Minibinder design against a Pseudonocardia CBS domain-containing protein

The surface covered by the binder was a mostly helical patch of leucine, alanine and methionine side chains, bordered by charged residues. It belonged to a CBS domain-containing protein from Pseudonocardia, and the binder was an 81-residue minibinder. All structures and outcomes described here were computed, and none was measured in an experiment.

Target sequence, possibly one domain of the full protein: MKAGDIVEQLPTVTTADLVSTAVRLMAQAHLPGLIIVDEQSRPRTVLPGTQVLRLSVPRTHQEDPALVRTIDEPHADAFWQELGDLTVGDCLPRPPARPATVPPEATLLEVAALMARLRSPLVAVVDRAGVLVGAITLERLLRTLAAAEPGG

Starting binder sequence: SDDDDDDERRREEEEEEFLEALFDFVVVYLMYRENGGSKELRERLESAFQTFESVYERVGKDFEEFRRLYELLKEIYERRQ

Modelled complex:
């Protein structure tokens, strides 16, 4: 089983997109982060969900991205107003996270090793031109391994 | 502010420790699966899982995301041959 067999179509953003858009996408798709692409759909870097929360909301009681999607209506307006016109590019870690990329032919071991080495909870799958095919999250990898019949 | 920085640093360190133990197990498991379950790899797999479970109990059980990952990893381990 290879990266191309488990890859998923996940939403992406560019550096020009608003942080509020990125937060909504991560909350809706339950993602630990988003792949940032250029105009040709080539991965540039990864935006970790924790980095967005760290910059965008009070740190004292912000535990994980799931809390963002449960903000009630009165608190939601204040939260979104504080994000304002902040762009994804404004929230990139310094230095920017390396894009964790593999071809579709990568083994699951190679995917796991790359996630571990780069400390990235997701990996982009790219074609020979470097264009994004999709992504693999840590949870997707584990669910694949858990569903596989070991030795029969 | 000191408390906020310490909490963020501690959370980052706990996340790193959990993920390191998790990935150590996954790598050994994939080697075990590819090599037909040698005695040496079976023993390494058991040790890696025991280490991971110890780390989860110490630093991971307070986090919902880590609990889900722990449950998946435990399922993988319990179904090994």

In the starting model, Leu22, Phe23, Val27 and Leu30 on binder helix 1 and Leu69, Leu72, Glu75 and Ile76 on helix 3 lay against this patch. Binder Glu12, Glu16 and Arg68 formed salt bridges with target Arg54, Arg119 and Glu139, respectively. Each variant was made from the best design so far and compared with it.

Variant 1. With Leu73Trp, the binder was predicted to hold the target far less firmly. Leu73, on helix 3, had only grazed target Leu142, and the variant could not be placed reliably on the target. There may have been too little room for the bulky indole ring.

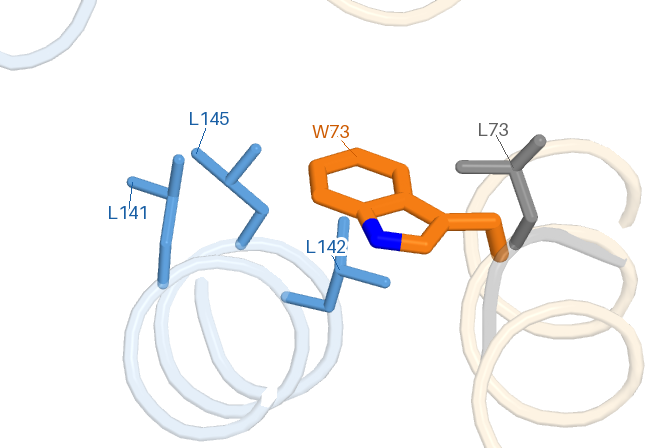
Leu73Trp laid onto the earlier design's pose, with the old side chain in gray, the new one in orange and target Leu141, Leu142 and Leu145 in blue. These views use one predicted model apiece and draw its polar contacts as dashes; some don't hold up in repeat predictions, and the text doesn't count them.

Variant 2. For Leu72His, predicted affinity was severely compromised. Leu72, on helix 3, had rested against target Leu142 and Arg143, whereas histidine gave no dependable binding arrangement. A polar imidazole was probably a poor partner for a leucine and the aliphatic part of an arginine.

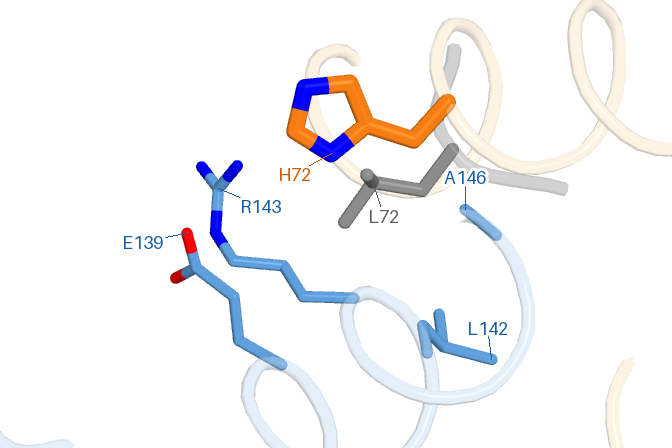
Leu72His laid onto the earlier design's pose, beside target Glu139, Leu142, Arg143 and Ala146.

Variant 3. In the calculations, Ile76Leu appeared to compromise binding. Ile76, on helix 3, had fitted against target Leu142, Leu145 and Ala146, and with leucine the binder's position became uncertain. The two side chains are equal in size, which suggested that the position of the branch mattered.

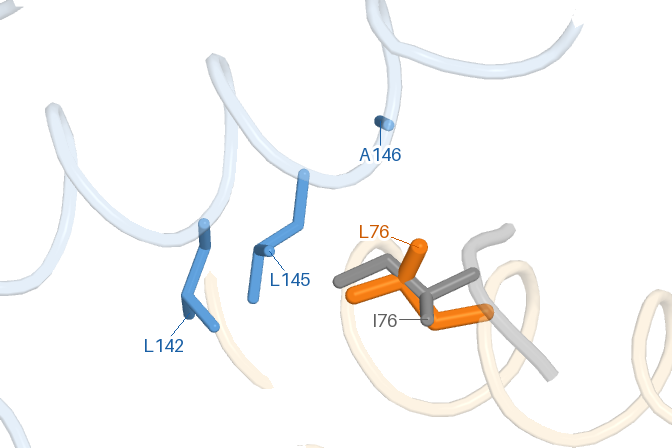
Ile76Leu with target Leu142, Leu145 and Ala146.

Variant 4. Swapped into the best design so far, Leu30Tyr greatly impaired modelled binding. Leu30, on helix 1, had sat among target Leu108, Leu109 and Leu145, and no reliable complex emerged with tyrosine. This cluster of leucines may have had neither space for the ring nor a partner for its hydroxyl.

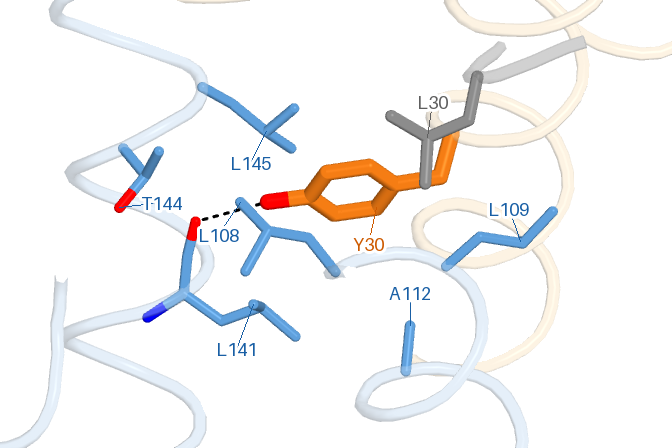
Leu30Tyr among target residues including Leu108, Leu109 and Leu145.

Variant 5. Once the binder took on Leu22Phe, its expected engagement with the target was badly impaired. Leu22, on helix 1, had contacted target Leu138 and Leu142, but the variant's contacts could not be assigned with confidence. A larger, rigid ring possibly kept the helices from settling together.

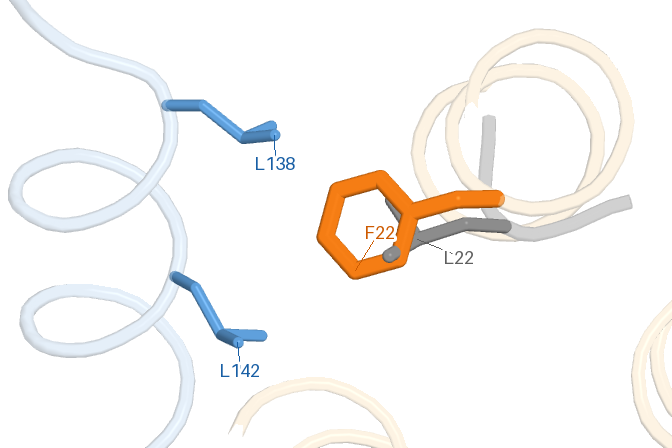
Leu22Phe with target Leu138 and Leu142.

Variant 6. The computed verdict on Ile76Met was a large loss. Isoleucine's contacts with target Leu142, Leu145 and Ala146 gave way to an uncertain placement. Together with the leucine result, this pointed to a need for a compact, beta-branched shape, which flexible methionine lacks.

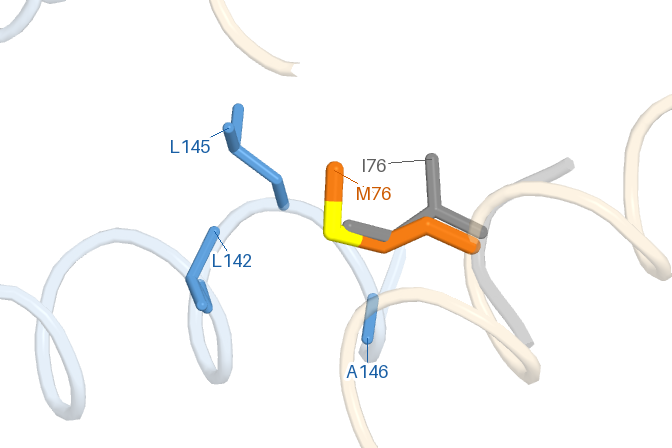
Ile76Met beside target Leu142, Leu145 and Ala146.

Variant 7. With Leu72Phe, the modelled binder held the target much less firmly. Leucine had lain against target Leu142 and Arg143, while phenylalanine produced no trustworthy complex. Since a nonpolar ring also fared badly, polarity alone seemed unlikely to explain the histidine result, and shape probably contributed.

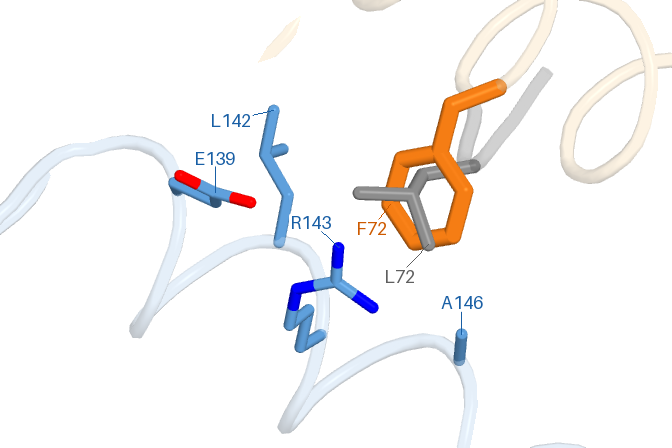
Leu72Phe with target Glu139, Leu142, Arg143 and Ala146.

Variant 8. For Tyr29Phe, computed affinity was compromised. Tyr29, on helix 1, had made only glancing contact with target Leu145, yet removing its hydroxyl left the binding arrangement in doubt. The contacts did not explain the loss.

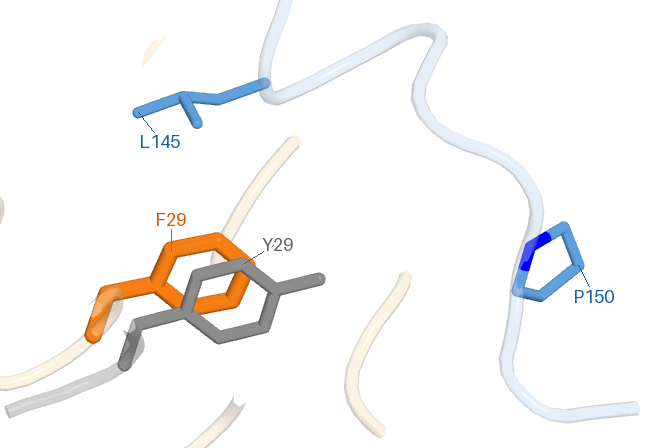
Tyr29Phe with target Leu145 and Pro150.

Variant 9. In the predictions, Leu69Ile appeared to weaken binding. Leu69, on helix 3, had pressed against target Glu139 and Leu142, whereas isoleucine merely brushed the latter. Binder Leu22 also lost its packing with target Leu142. Moving the branch toward the backbone apparently loosened the fit around that residue.

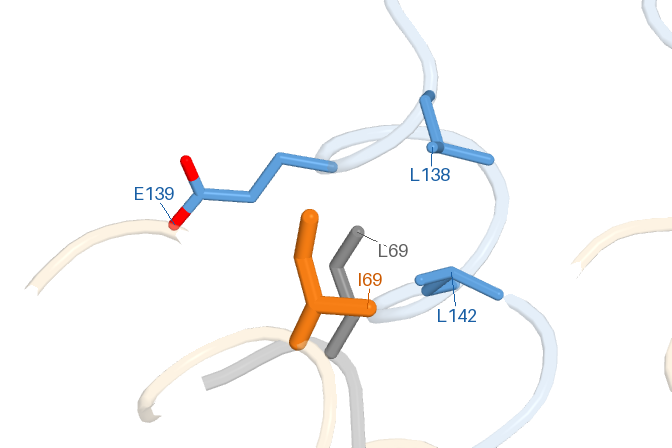
Leu69Ile beside target Leu138, Glu139 and Leu142.

Variant 10. Introduced into the best design so far, Leu22Ala sharply impaired predicted binding. The variant had no well-defined position on the target, and a methyl group was probably too short to replace leucine's contacts with target Leu138 and Leu142. Both a larger and a smaller side chain had now done much worse here.

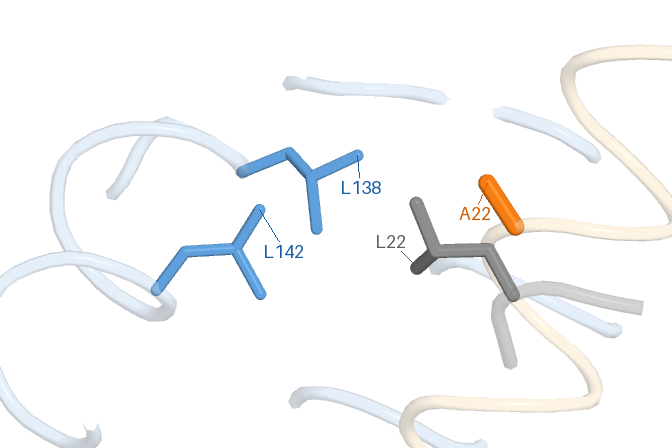
Leu22Ala with target Leu138 and Leu142.

Variant 11. When the binder took on Leu72Ala, its modelled engagement was greatly impaired. The substitution removed most of the side chain that had met target Leu142 and Arg143, and the complex became uncertain. Taken with the two ring substitutions, this suggested that the site needed aliphatic bulk of about leucine's size.

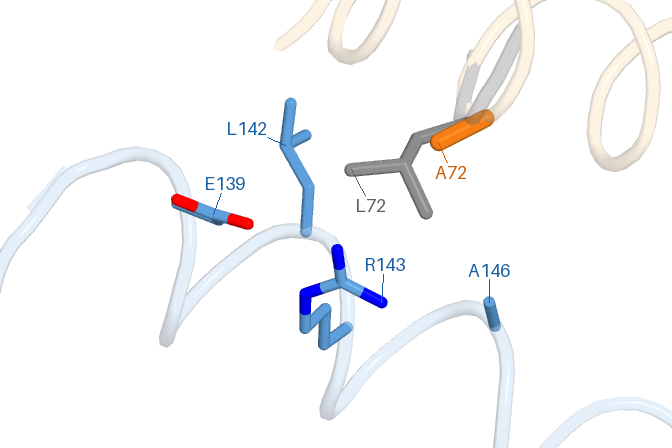
Leu72Ala beside target Glu139, Leu142, Arg143 and Ala146.

Variant 12. The predicted verdict on Asp3Leu was a gain, and this variant replaced the starting binder as the best design so far. Position 3 lay in a loop near the binder's N-terminus, where neither residue kept a lasting contact with the target. The substitution removed one charge from a very acidic stretch, but the contacts offered no explanation for the benefit.

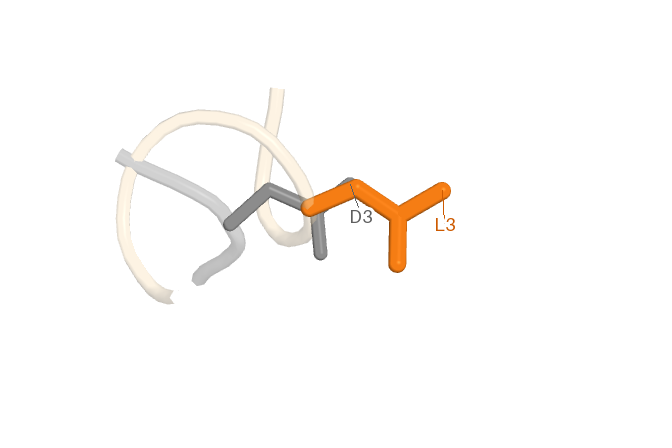
Asp3Leu, with no target residue near enough to be drawn.

Variant 13. With Glu16Asp, the binder was expected to hold the target about as firmly, and the substitution was not kept. In the best design so far, Glu16 on helix 1 only skimmed target Arg119, while aspartate formed a salt bridge with it. Such a pair may have added little because water competes for charges at an interface's edge.

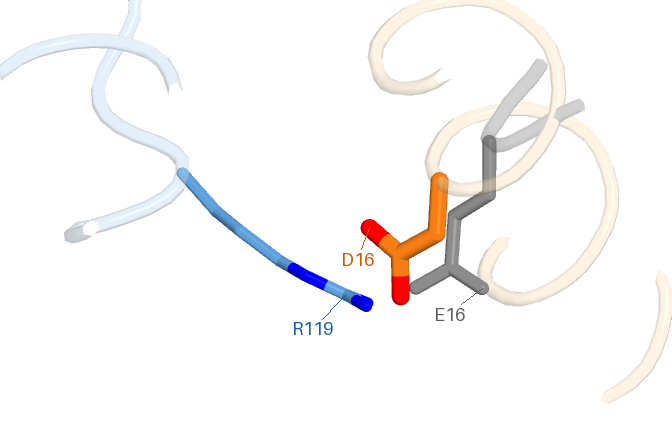
Glu16Asp with target Arg119.

Variant 14. For Val26Ile, predicted affinity fell steeply. Val26, on helix 1, had lightly touched target Ala112, Leu141, Leu142 and Leu145, whereas isoleucine bore directly on Leu142. Binder Leu73, which by now packed against that same leucine, lost the contact, so the extra carbon may have crowded the interface. New packing between binder Glu12 and target Arg54 did not compensate, nor did a salt bridge between binder Glu20 and target Arg119.

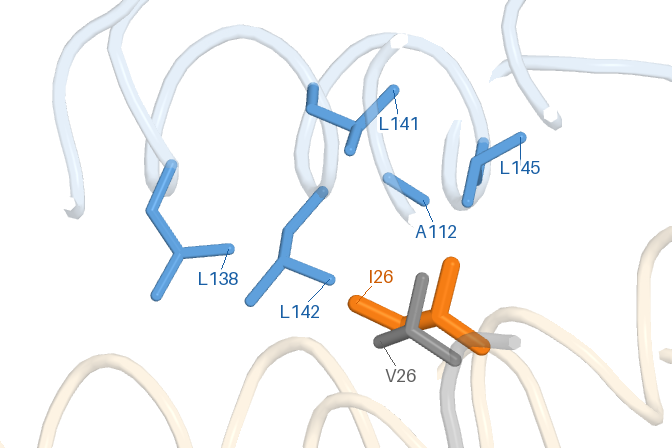
Val26Ile among target Ala112, Leu138, Leu141, Leu142 and Leu145.

Variant 15. In the calculations, Val27Ile appeared to boost binding, and it was carried forward with Asp3Leu. In the preceding best design, Val27 on helix 1 had leaned on target Ala112, while isoleucine met target Leu109. Valine had also reached that leucine in the starting model, so the larger side chain perhaps made better use of an available hydrophobic contact.

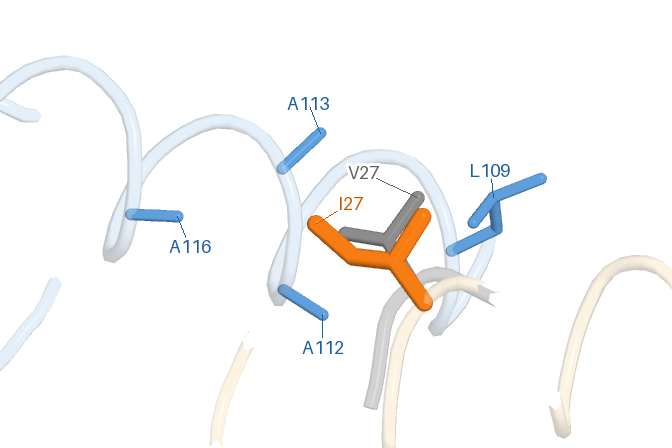
Val27Ile with target Leu109, Ala112, Ala113 and Ala116.

Variant 16. Swapped into the best design so far, Arg79Lys left modelled binding essentially unaltered and was not retained. Both side chains donated a hydrogen bond from helix 3 to the backbone of target Ala146, which probably made them interchangeable.

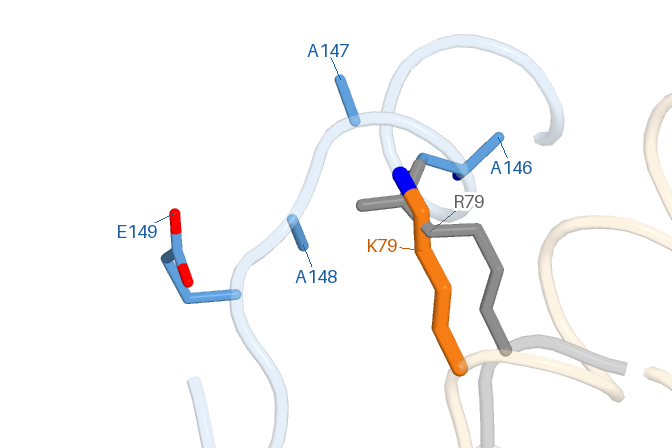
Arg79Lys beside target Ala146, Ala147, Ala148 and Glu149.

Variant 17. When the binder took on Arg68Asn, its expected engagement was roughly preserved, and arginine stayed. Arg68, on helix 3, had formed a salt bridge with target Glu139 while lying close to the positive charge of target Arg143. Asparagine hydrogen-bonded to the same glutamate, so the lost attraction and the relieved repulsion may have cancelled.

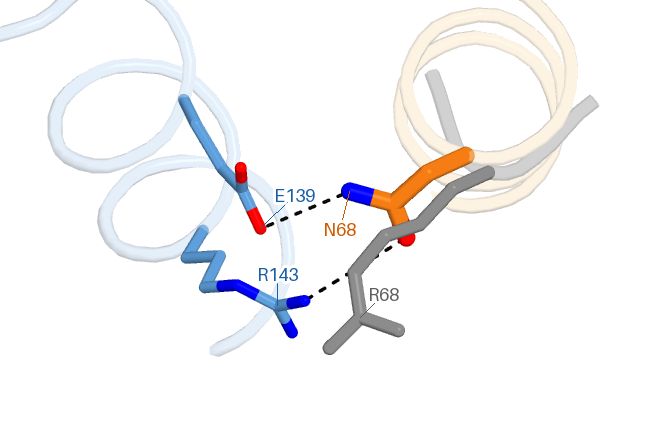
Arg68Asn with target Glu139 and Arg143.

Variant 18. The computed verdict on Leu73Ile was a gain, and the substitution was kept. Both residues packed against target Leu142 from helix 3, and binder Met31 lost its contact with target Leu109, so the contacts did not account for the improvement. Isoleucine may simply have fitted better in a space too small for tryptophan.

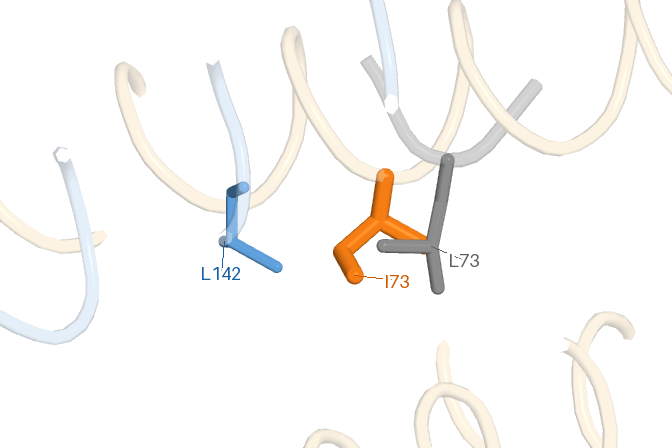
Leu73Ile with target Leu142.

The best design overall was Asp3Leu/Val27Ile/Leu73Ile, which was predicted to bind far better than the starting binder and had a confidently modelled interface.

Final binder sequence: SDLDDDDERRREEEEEEFLEALFDFVIVYLMYRENGGSKELRERLESAFQTFESVYERVGKDFEEFRRLYELIKEIYERRQ

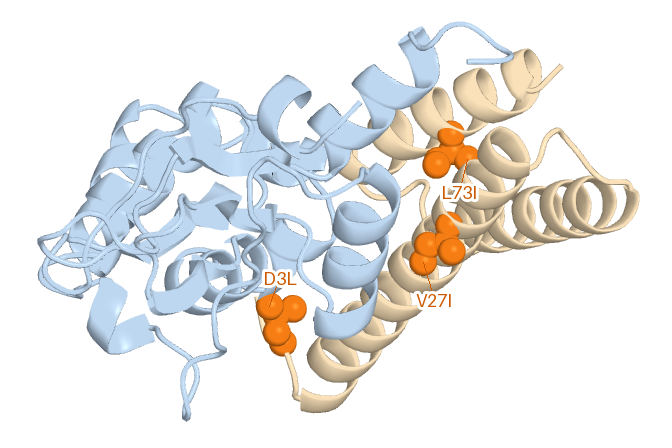
The whole final complex, with the target in pale blue, the binder in pale orange and the Asp3Leu/Val27Ile/Leu73Ile side chains as orange spheres.

The predictions favored a binder that covered target Leu109, Leu138, Leu142 and Leu145 with closely fitted aliphatic side chains. Among the residues tried, that meant leucine at binder positions 22, 30, 69 and 72, isoleucine at 27, 73 and 76, and the smaller valine at 26. Tyrosine was preferred to phenylalanine at 29, and leucine to aspartate at 3, both for unclear reasons. Binder Phe23 lay against target Met115, Ala116 and Leu138 but was never varied.

Around this core, the final model paired binder Asp5, Glu8 and Glu12 with target Arg54 or Arg59, binder Arg68 with target Glu139, and binder Arg79 with the backbone of target Ala146 and Ala148. The polar positions tested at this rim, 16, 68 and 79, each tolerated another side chain able to reach the same partner. The changes that the predictions disfavored lay mainly in the core: introducing rings, trimming leucines to alanine, enlarging position 26, and altering the branching at 69 or 76.